# Fitting an antibody Fv to a BC1872 family protein

This site posed a problem of mixed chemistry: greasy helical side chains lay among acidic groups and loops with exposed backbone. Covering the former means displacing water from the latter, which is costly unless the binder offers polar partners in return. The target was a BC1872 family protein from Paenibacillus, possibly one domain of it. All structures and binding effects here came from computation, not measurement.

Target: MTQTALTREQVLALKPGNNLDLIVAIEVMGHEPGEFKDGWIKLGPKFEGCPKRYSTDMSAAWEVIKTVQKEWAWEMKMHNTACEVDVYIGRKVYTSKNVSEAICKAALLAVLDI

Starting Fv: VH: EVQLVESGPALVKPTQTLTLTCSFSGFGDNLLLIYISWIRQPPGKALEWLALINLFDNSPYITYSSSLKTRLTISKDTSKSQVVLTMTNMDPVDTATYYCARARRTSRRRSVWFDLWGRGTLVTVSS VL: QPVLTQPPSASGTPGQRVTISCSGSSSNIGRAGVSWYQQVPGTAPKLLIYGDDKRRSGVPDRFSGSKSATSASLAISGLQSEDEADYYCAALDDSVGPRIVFGGGTKLTVL

Computed backbone of the complex, before any changes:
């Protein structure tokens, strides 16, 4: 019964892919949900489309970092024995072998304060 | 093509339990940020929000009107594309048109809006 | 008493600009996005504005929304006879926990 649409558990359960990308686009990157098709976002006054692949494309994931760094300090730590990265954004952290996933989830935890 | 249709009894006696069903269709597979809400409107009066439920997964994420929460139960069966509202101990003051609406929200901006409404169903509570 | 206060009526003549206010508090409009609905008598409400000032696709650009502090406003420029309807604002309110509240509604008459 939080003020957010998603709980911490629900965010952490999302796999890299369209659903994680959608919520990053809306909650972190500030896009509006699309009106025409489920899973789309508004991209201009009269057109909509899929969000960028934030959770699977590192170039897109860097846009997330560039956005959150305006408000939160961030840090990444690599663990070579487990091939995992810790991504810290503000006071939140997520660890994954997928750096793009870690960025997306750490950003969501920070922005939604969950 | 995207539709919400309310169904339920037109007449209910005082003290009975009202059960309303919202059948939704034309939604795609991505229900992540899609919610169904019930809103009622007594004849000639303002809209009153009742309840909201998420559609995304099996674990319901539910919010009720604080003044009515002891009388309300909302549930979903996404395999049947249905959301059900139950309201106990009906009274003549509960006479209203009951609407099912699709809700959208953004958590960071604390924004909730109803972008699709059913036609509504009038429920009269009378002896 | 509705948590969000609207004037019960408003009027204008074709071509005029009218505004409809929605007064709330820091627990709703002051921290939450406002949405606006048009309801033609005998029909379901239709969304006009969400997120304070964002127009739903298909809504004429003569409808606009704005917010200042704890008050929101719907403006209708170039008033037309088809704009005669009831208008409602809505917002999330967390004074007693998360809930959605509607204004009392404004009946707009086009003279």
């Amino acid at each position: 019964m939080t003020q957010t649409a998603l709980t911490r558990e629900q965010v952490l359960a999302l796999k890299p892919g369209n659903n994680l990308d959608l919520i990053v686009a809306i909650e972190v990157m500030g896009h509006e949900p699309g009106e025409f098709k489920d899973g789309w976002i508004k991209l201009g006054p009269k057109f909509e489309g899929c969000p960028k692949r934030y959770s699977t494309d590192m170039s897109a994931a860097w846009e997330v970092i560039k956005t959150v760094q305006k408000e939160w300090a961030w840090e990444m730590k690599m663990h070579n024995t487990a091939c995992e990265v810790d991504v810290y954004i503000g006071r939140k952290v997520y660890t994954s072998k997928n750096v793009s996933e870690a960025i997306c989830k750490a950003a969501l935890l920070a922005v939604l304060d969950i | 093509e995207v539709q919400l249709v309310e169904s339920g009894p037109a007449l209910v006696k005082p003290t009975q339990t009202l059960t309303l069903t919202c059948s939704f269709s034309g939604f795609g597979d991505n229900l992540l940020l899609i919610y169904i809400s019930w809103i009622r409107q007594p004849p000639g009066k303002a809209l009153e929000w009742l309840a909201l439920i998420n559609l995304f997964d099996n674990s319901p994420y539910i919010t009720y009107s604080s003044s009515l929460k002891t009388r309300l139960t909302i549930s979903k069966d996404t395999s049947k594309s249905q959301v059900v509202l139950t309201m106990t101990n009906m009274d003549p003051v509960d006479t209203a048109t009951y609407y099912c609406a699709r809700a959208r929200r953004t958590s960071r901006r604390r924004s909730v809006w109803f972008d699709l409404w059913g036609r509504g169903t009038l429920v009269t509570v009378s002896s | 008493q509705p948590v969000l206060t609207q004037p019960p009526s408003a009027s204008g003549t074709p071509g005029q600009r009218v505004t409809i206010s929605c007064s709330g508090s820091s627990s709703n409009i002051g921290r939450a996005g406002v949405s606006w609905y048009q309801q033609v008598p005998g029909t379901a409400p239709k969304l006009l504005i969400y997120g304070d000032d964002k127009r739903r696709s298909g809504v004429p650009d003569r409808f606009s929304g704005s917010k200042s502090a704890t008050s929101a406003s719907l403006a209708i420029s170039g008033l037309q006879s088809e704009d005669e309807a009831d208008y409602y604002c809505a917002a999330l309110d967390d004074s007693v926990g998360p809930r959605i509240v509607f204004g009392g509604g404004t009946k707009l008459t086009v003279l």

Binder residues are marked HC (heavy chain) or LC (light chain), and unmarked residues are the target's. Numbering is sequential along each chain. Each candidate was built on the best design so far, called the parent.

## Candidate 1

Following HC Gly28Glu + HC Leu32Ser + LC Tyr50His, the target was predicted to be bound far worse than by the parent. No reliable pose emerged. In the parent, HC Leu32 in CDR-H1 had covered Leu6, Asn19, Leu22 and Ile23, the HC Gly28 backbone had hydrogen-bonded to Asp38, and LC Tyr50 to Lys42. Serine on a greasy patch and glutamate beside an aspartate were both plausible culprits.

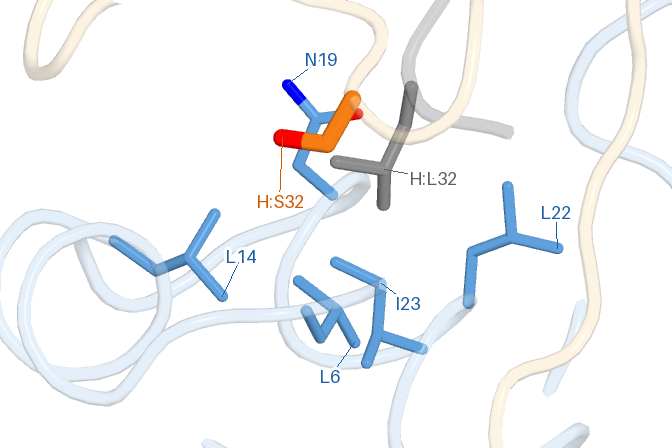
HC Leu32Ser near Leu6, Asn19, Leu22 and Ile23, with the old side chain gray, the new one orange and target residues blue. Throughout, dashed lines are the polar contacts of just the one model drawn; the text goes by what most predictions agree on, which may be fewer bonds.

## Candidate 2

HC Ser107Gly + HC Arg110Asn + LC Ser57Pro was a large predicted regression. HC Gly107 in CDR-H3 kept its backbone bond to Glu27 but lost serine's contacts with Thr4 and the Ala5 backbone. LC Pro57, lacking an amide hydrogen, merely rested against Glu35 where there had been a backbone hydrogen bond. A new bond from HC Asn110 to the Gln3 backbone apparently could not compensate.

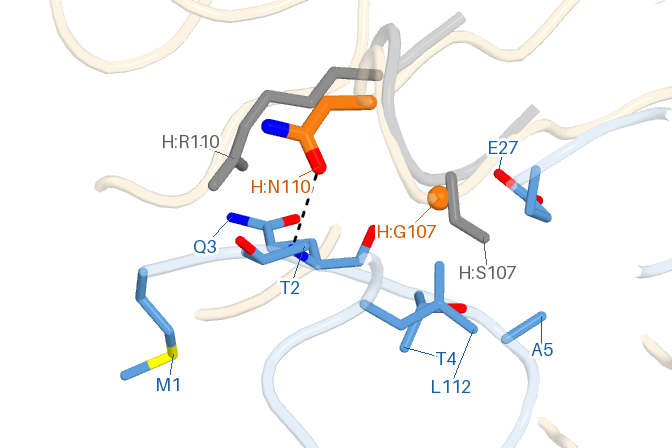
HC Ser107Gly + HC Arg110Asn with Gln3, Thr4, Ala5 and Glu27.

## Candidate 3

The HC Ser59Thr + HC Arg108Lys + LC Tyr50Pro variant was expected to associate far less readily than the parent. HC Arg108 had paired with Glu71, hydrogen-bonded to the Val28 backbone and leaned on Val111. Lysine kept only the backbone bond to Glu27, suggesting that charge could not substitute for the broad guanidinium group. LC Pro50 also lost Lys42, while HC Thr59 still just grazed Gln10.

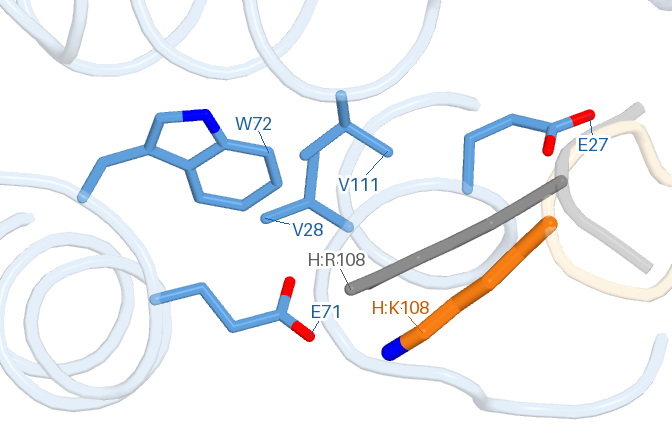
HC Arg108Lys with Glu27, Val28, Glu71 and Val111.

## Candidate 4

After HC Gly28Arg + HC Arg108Met + LC Arg56Asp, modelled binding was far worse, with no dependable pose. Methionine could supply neither the salt bridge nor the side-chain hydrogen bond of HC Arg108. The other replacements added bulk near Asp38 and an acid near Glu35, so blame could not be assigned.

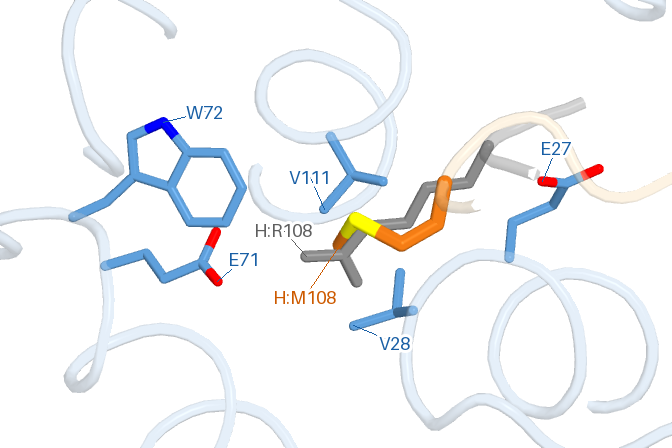
HC Arg108Met with Glu27, Val28, Glu71 and Val111.

## Candidate 5

HC Leu32Ile + HC Ser107Gln was a predicted improvement and became the parent. HC Gln107 traded serine's Thr4 and Ala5 contacts for a hydrogen bond to the Leu6 backbone and packing against Leu6 and Leu112, while retaining Glu27. HC Ile32 kept Asn19 and Ile23 but gave up Leu6 and Leu22. Glutamine's longer reach was an attractive explanation, although neither replacement was tested alone.

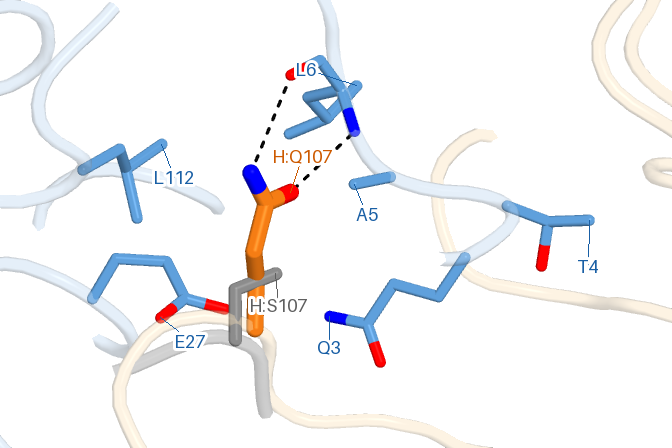
HC Ser107Gln with Thr4, Ala5, Leu6, Glu27 and Leu112.

## Candidate 6

The HC Thr106Ile + LC Arg56Pro variant was computed to associate about as readily as the parent, which stayed. Isoleucine sat on Ile26 and Pro33 as threonine had, so the hydroxyl seemed dispensable. LC position 56 only skimmed Glu35 either way.

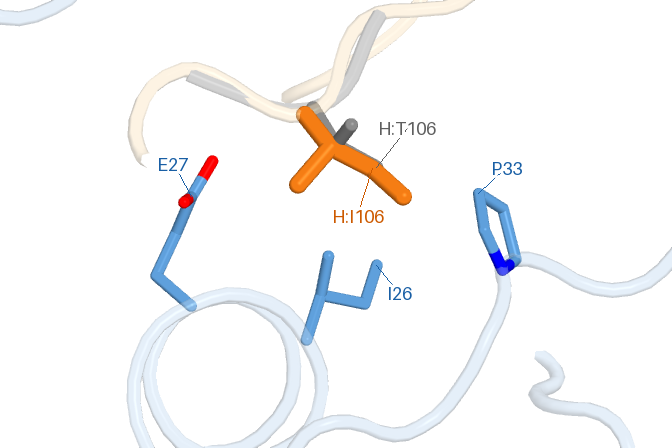
HC Thr106Ile with Ile26 and Pro33.

## Candidate 7

With HC Trp113Tyr + LC Lys54Asn, the target was predicted to be held less well. The smaller ring of HC Tyr113 hardly reached Pro33, on which tryptophan had rested. Short, neutral LC Asn54 in CDR-L2 lost lysine's salt bridge to Glu32. Either loss could have loosened the grip on this loop.

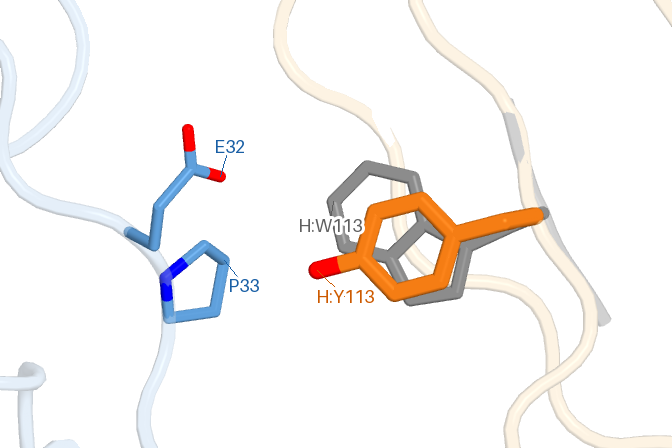
HC Trp113Tyr with Glu32 and Pro33.

## Candidate 8

HC Tyr61Thr + LC Lys54Arg was a step backward in the model. HC position 61 in CDR-H2 shifted from Gln10 to Gln3 and Thr4, and LC Arg54 preserved the Glu32 salt bridge. Elsewhere, HC Thr106 left Pro33 and HC Arg109 lost backbone bonds to Ile26 and His31, but other hydrogen bonds formed. The contacts gave no clear explanation.

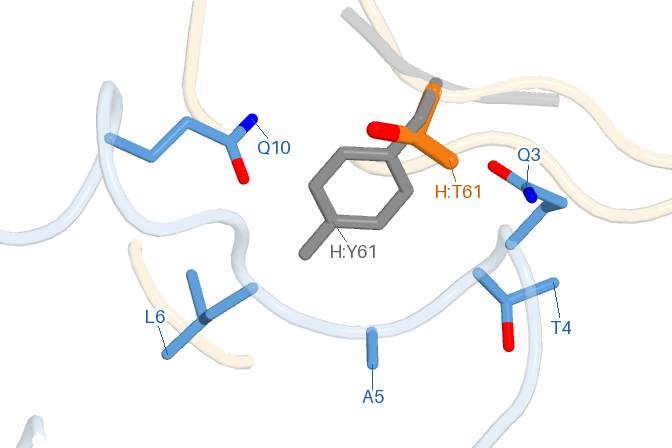
HC Tyr61Thr with Gln3, Thr4 and Gln10.

## Candidate 9

The HC Phe56Gly + HC Ser59Val + LC Tyr50Phe variant was expected to associate less readily. Glycine removed the CDR-H2 ring that had covered Leu14, and HC Val59 only brushed Gln10. In the framework, LC Phe50 touched Glu32 but lacked the hydroxyl that had bonded to Lys42. Both lost interactions may have mattered.

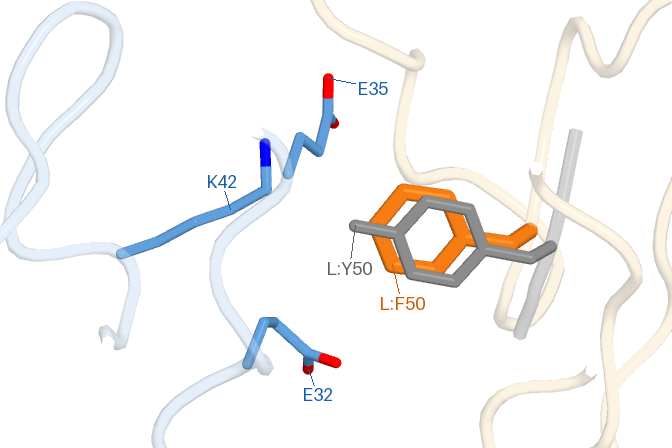
LC Tyr50Phe with Glu32, Glu35 and Lys42.

## Candidate 10

Following HC Ile32Leu + HC Arg102Asn + HC Thr106Asn, predicted binding weakened. HC Leu32 touched the same Asn19 and Ile23 as isoleucine, which pointed suspicion at CDR-H3. There, HC Asn102 forfeited a salt bridge to Asp38, and the more polar HC Asn106 lost threonine's packing against Ile26 and Pro33.

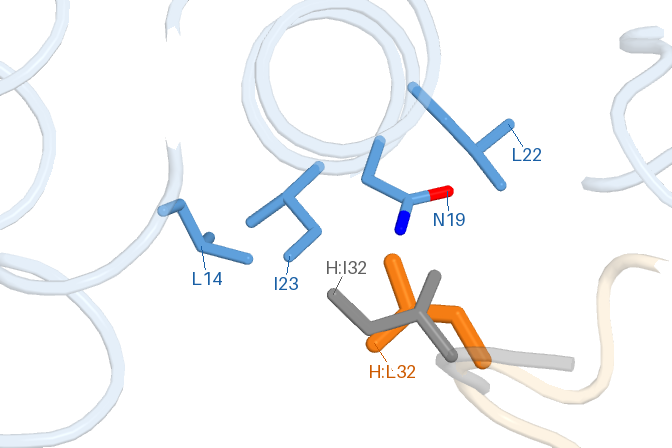
HC Ile32Leu with Leu14, Asn19, Leu22 and Ile23.

## Candidate 11

HC Asn30Lys + LC Tyr50Lys brought no real predicted change, and the parent stayed. HC position 30 moved from Asp38 and Gly39 to Asn18. LC Lys50 exchanged the Lys42 hydrogen bond for a salt bridge to Glu32, suggesting that either polar partner could serve.

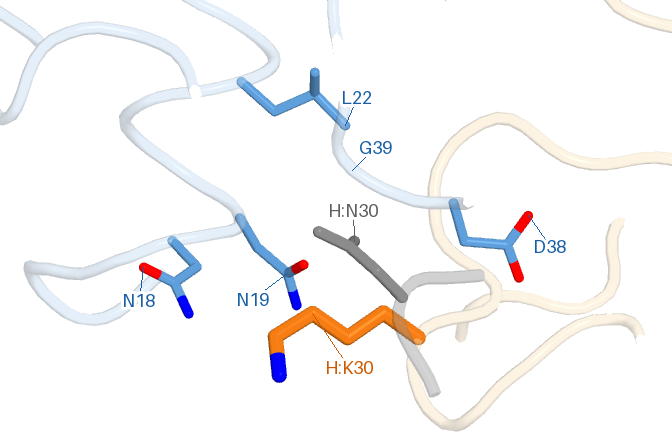
HC Asn30Lys with Asn18, Asp38 and Gly39.

## Candidate 12

The HC Tyr35Val + HC Tyr61Lys variant was modelled as associating about as readily as the parent and was not kept. HC Tyr35 had made no lasting contact, and HC Tyr61 had rested on Gln10. Both new side chains settled against Thr4, so neither ring appeared essential.

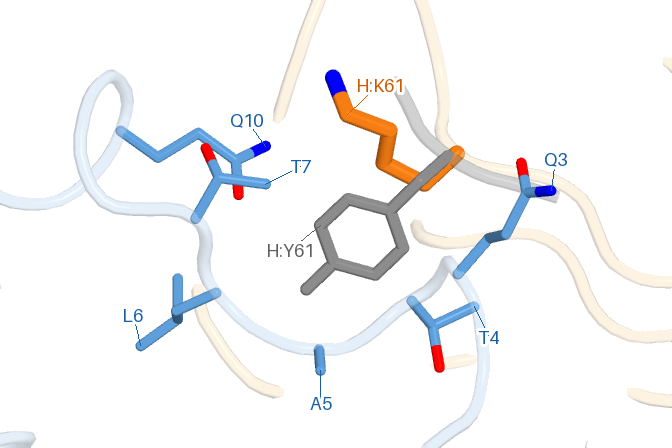
HC Tyr61Lys with Thr4 and Gln10.

## Candidate 13

After HC Asp29Ser + HC Arg105Tyr + HC Thr106Ile, the target was predicted to be bound better, and this became the parent. HC Tyr105 lay against Ala5 as arginine had, HC Ile106 kept Ile26 but not Pro33, and HC position 29 remained out of contact. HC Arg108 gained further contacts with Glu27. Less polar neighbors may have seated CDR-H3 better, or removing an acid may have suited this acidic site. HC Thr106Ile had brought no gain in candidate 6, and no single replacement could be credited.

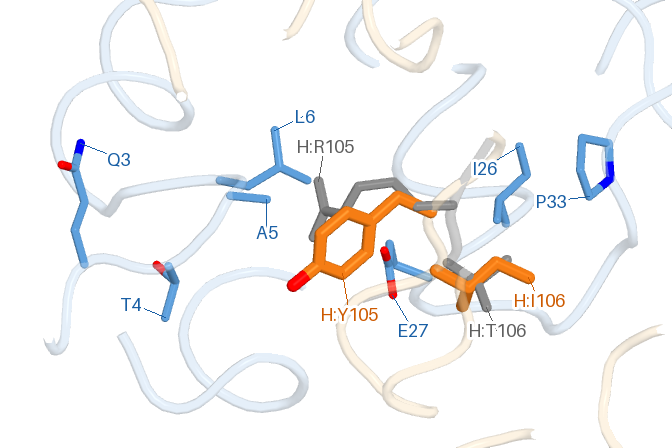
HC Arg105Tyr + HC Thr106Ile with Ala5, Ile26, Glu27 and Pro33.

## Candidate 14

HC Ile32Leu + HC Gln107Leu + LC Pro98Glu was a predicted draw, leaving the parent in place. HC Leu107 lost glutamine's bonds to the Ala5 and Leu6 backbone and its Leu112 contact, but nestled against Ala5, Leu6 and Glu27. Filling this space may therefore have counted as much as hydrogen bonding. HC Leu32 dropped a Leu14 contact, and LC position 98 stayed clear of the target.

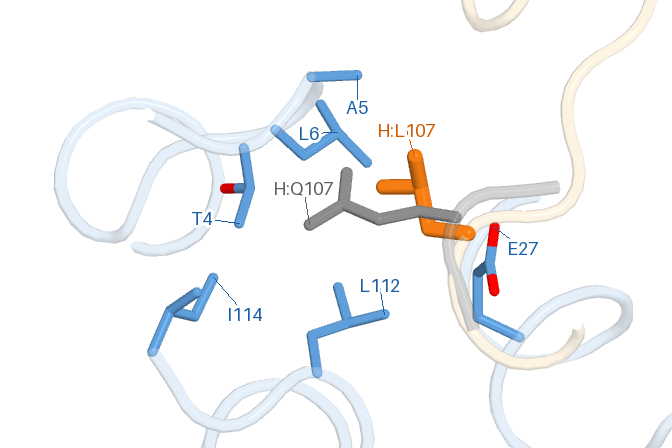
HC Gln107Leu with Ala5, Leu6, Glu27 and Leu112.

## Candidate 15

The HC Leu31Glu + HC Arg104Trp + LC Tyr50Arg variant was expected to associate about as readily as the parent, which was retained. LC Arg50 gave up hydrogen bonding to Lys42 and salt-bridged Glu32, though it sat near that lysine's like charge. HC Trp104 swapped a bond to the Gly34 backbone for packing on Pro33, while HC Glu31 came close to acidic Asp38. Gains and penalties perhaps cancelled.

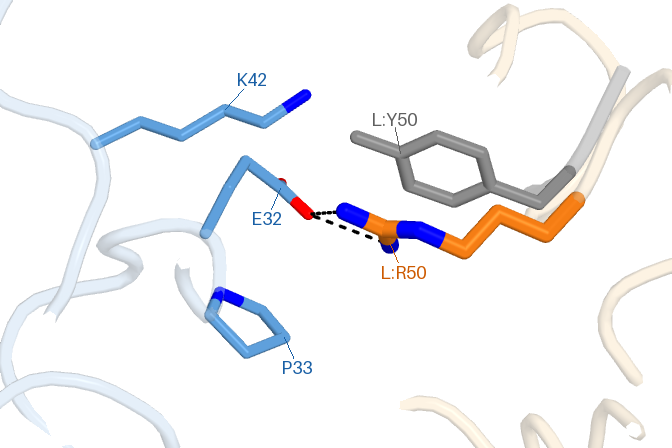
LC Tyr50Arg with Glu32, Pro33 and Lys42.

## Candidate 16

With HC Ile34Leu + HC Tyr35Trp, the target was predicted to be held about as well, and the parent stood. The larger ring of HC Trp35 made fuller contact with Ala5. However, HC Leu34 eased away from Asp38 and HC Gly28 lost its bond there, possibly offsetting any benefit.

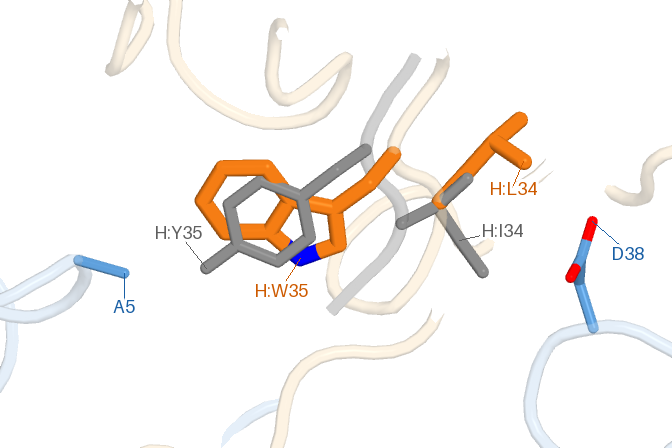
HC Ile34Leu + HC Tyr35Trp with Ala5 and Asp38.

## Candidate 17

HC Phe27Leu + LC Pro98Val left computed binding essentially unchanged and was not adopted. HC position 27 only grazed Asp38 either way. LC Val98 in CDR-L3 picked up Thr2, and HC Arg109 paired with Glu32, without evident benefit.

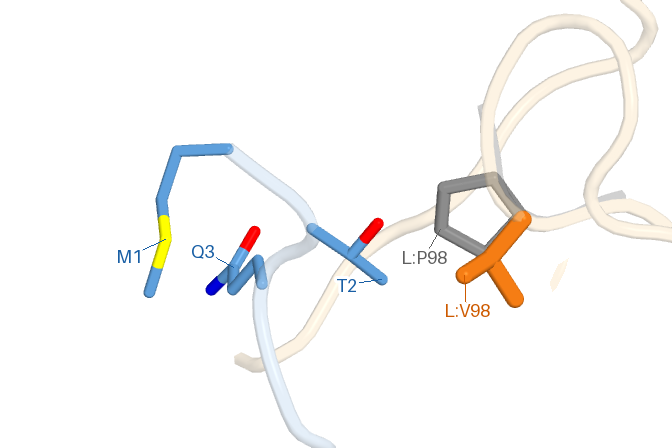
LC Pro98Val with Met1, Thr2 and Gln3.

## What the predictions favored

Candidate 13 was the best overall, predicted to bind far better than the start and with a confidently modelled interface. It carried HC Asp29Ser + HC Leu32Ile + HC Arg105Tyr + HC Thr106Ile + HC Ser107Gln.

Final Fv: VH: EVQLVESGPALVKPTQTLTLTCSFSGFGSNLILIYISWIRQPPGKALEWLALINLFDNSPYITYSSSLKTRLTISKDTSKSQVVLTMTNMDPVDTATYYCARARYIQRRRSVWFDLWGRGTLVTVSS VL: QPVLTQPPSASGTPGQRVTISCSGSSSNIGRAGVSWYQQVPGTAPKLLIYGDDKRRSGVPDRFSGSKSATSASLAISGLQSEDEADYYCAALDDSVGPRIVFGGGTKLTVL

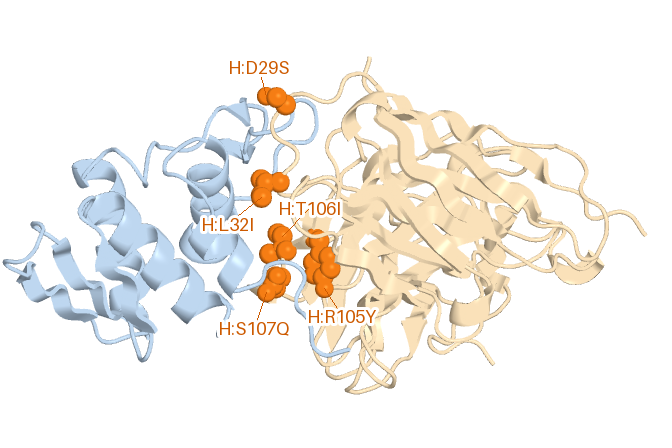
The final complex, with the target pale blue, the binder pale orange and side chains differing from the start as orange spheres.

Since replacements always came in groups, these preferences remained inferences. The predictions favored a CDR-H3 anchored by HC Arg108 at Glu27, Val28 and Glu71, with glutamine or leucine at HC 107 against Leu6. They favored nonpolar cover for Leu14, Leu22, Ile23 and Ile26 from HC Ile32, HC Leu33, HC Phe56 and HC Ile106, with HC Tyr105 on Ala5 and HC Trp113 on Pro33.

Along the acidic loop, the preferred partners were HC Arg102 and the HC Gly28 backbone for Asp38, LC Lys54 for Glu32, and the LC Ser57 backbone for Glu35. LC 50 accepted tyrosine, lysine or arginine, each able to make a polar contact.

The changes to avoid were those that accompanied predicted losses: replacing HC Arg108 or HC Gly28, trimming side chains that covered nonpolar surface, removing the positive charges facing Glu32 and Asp38, and putting proline where the backbone donated a hydrogen bond.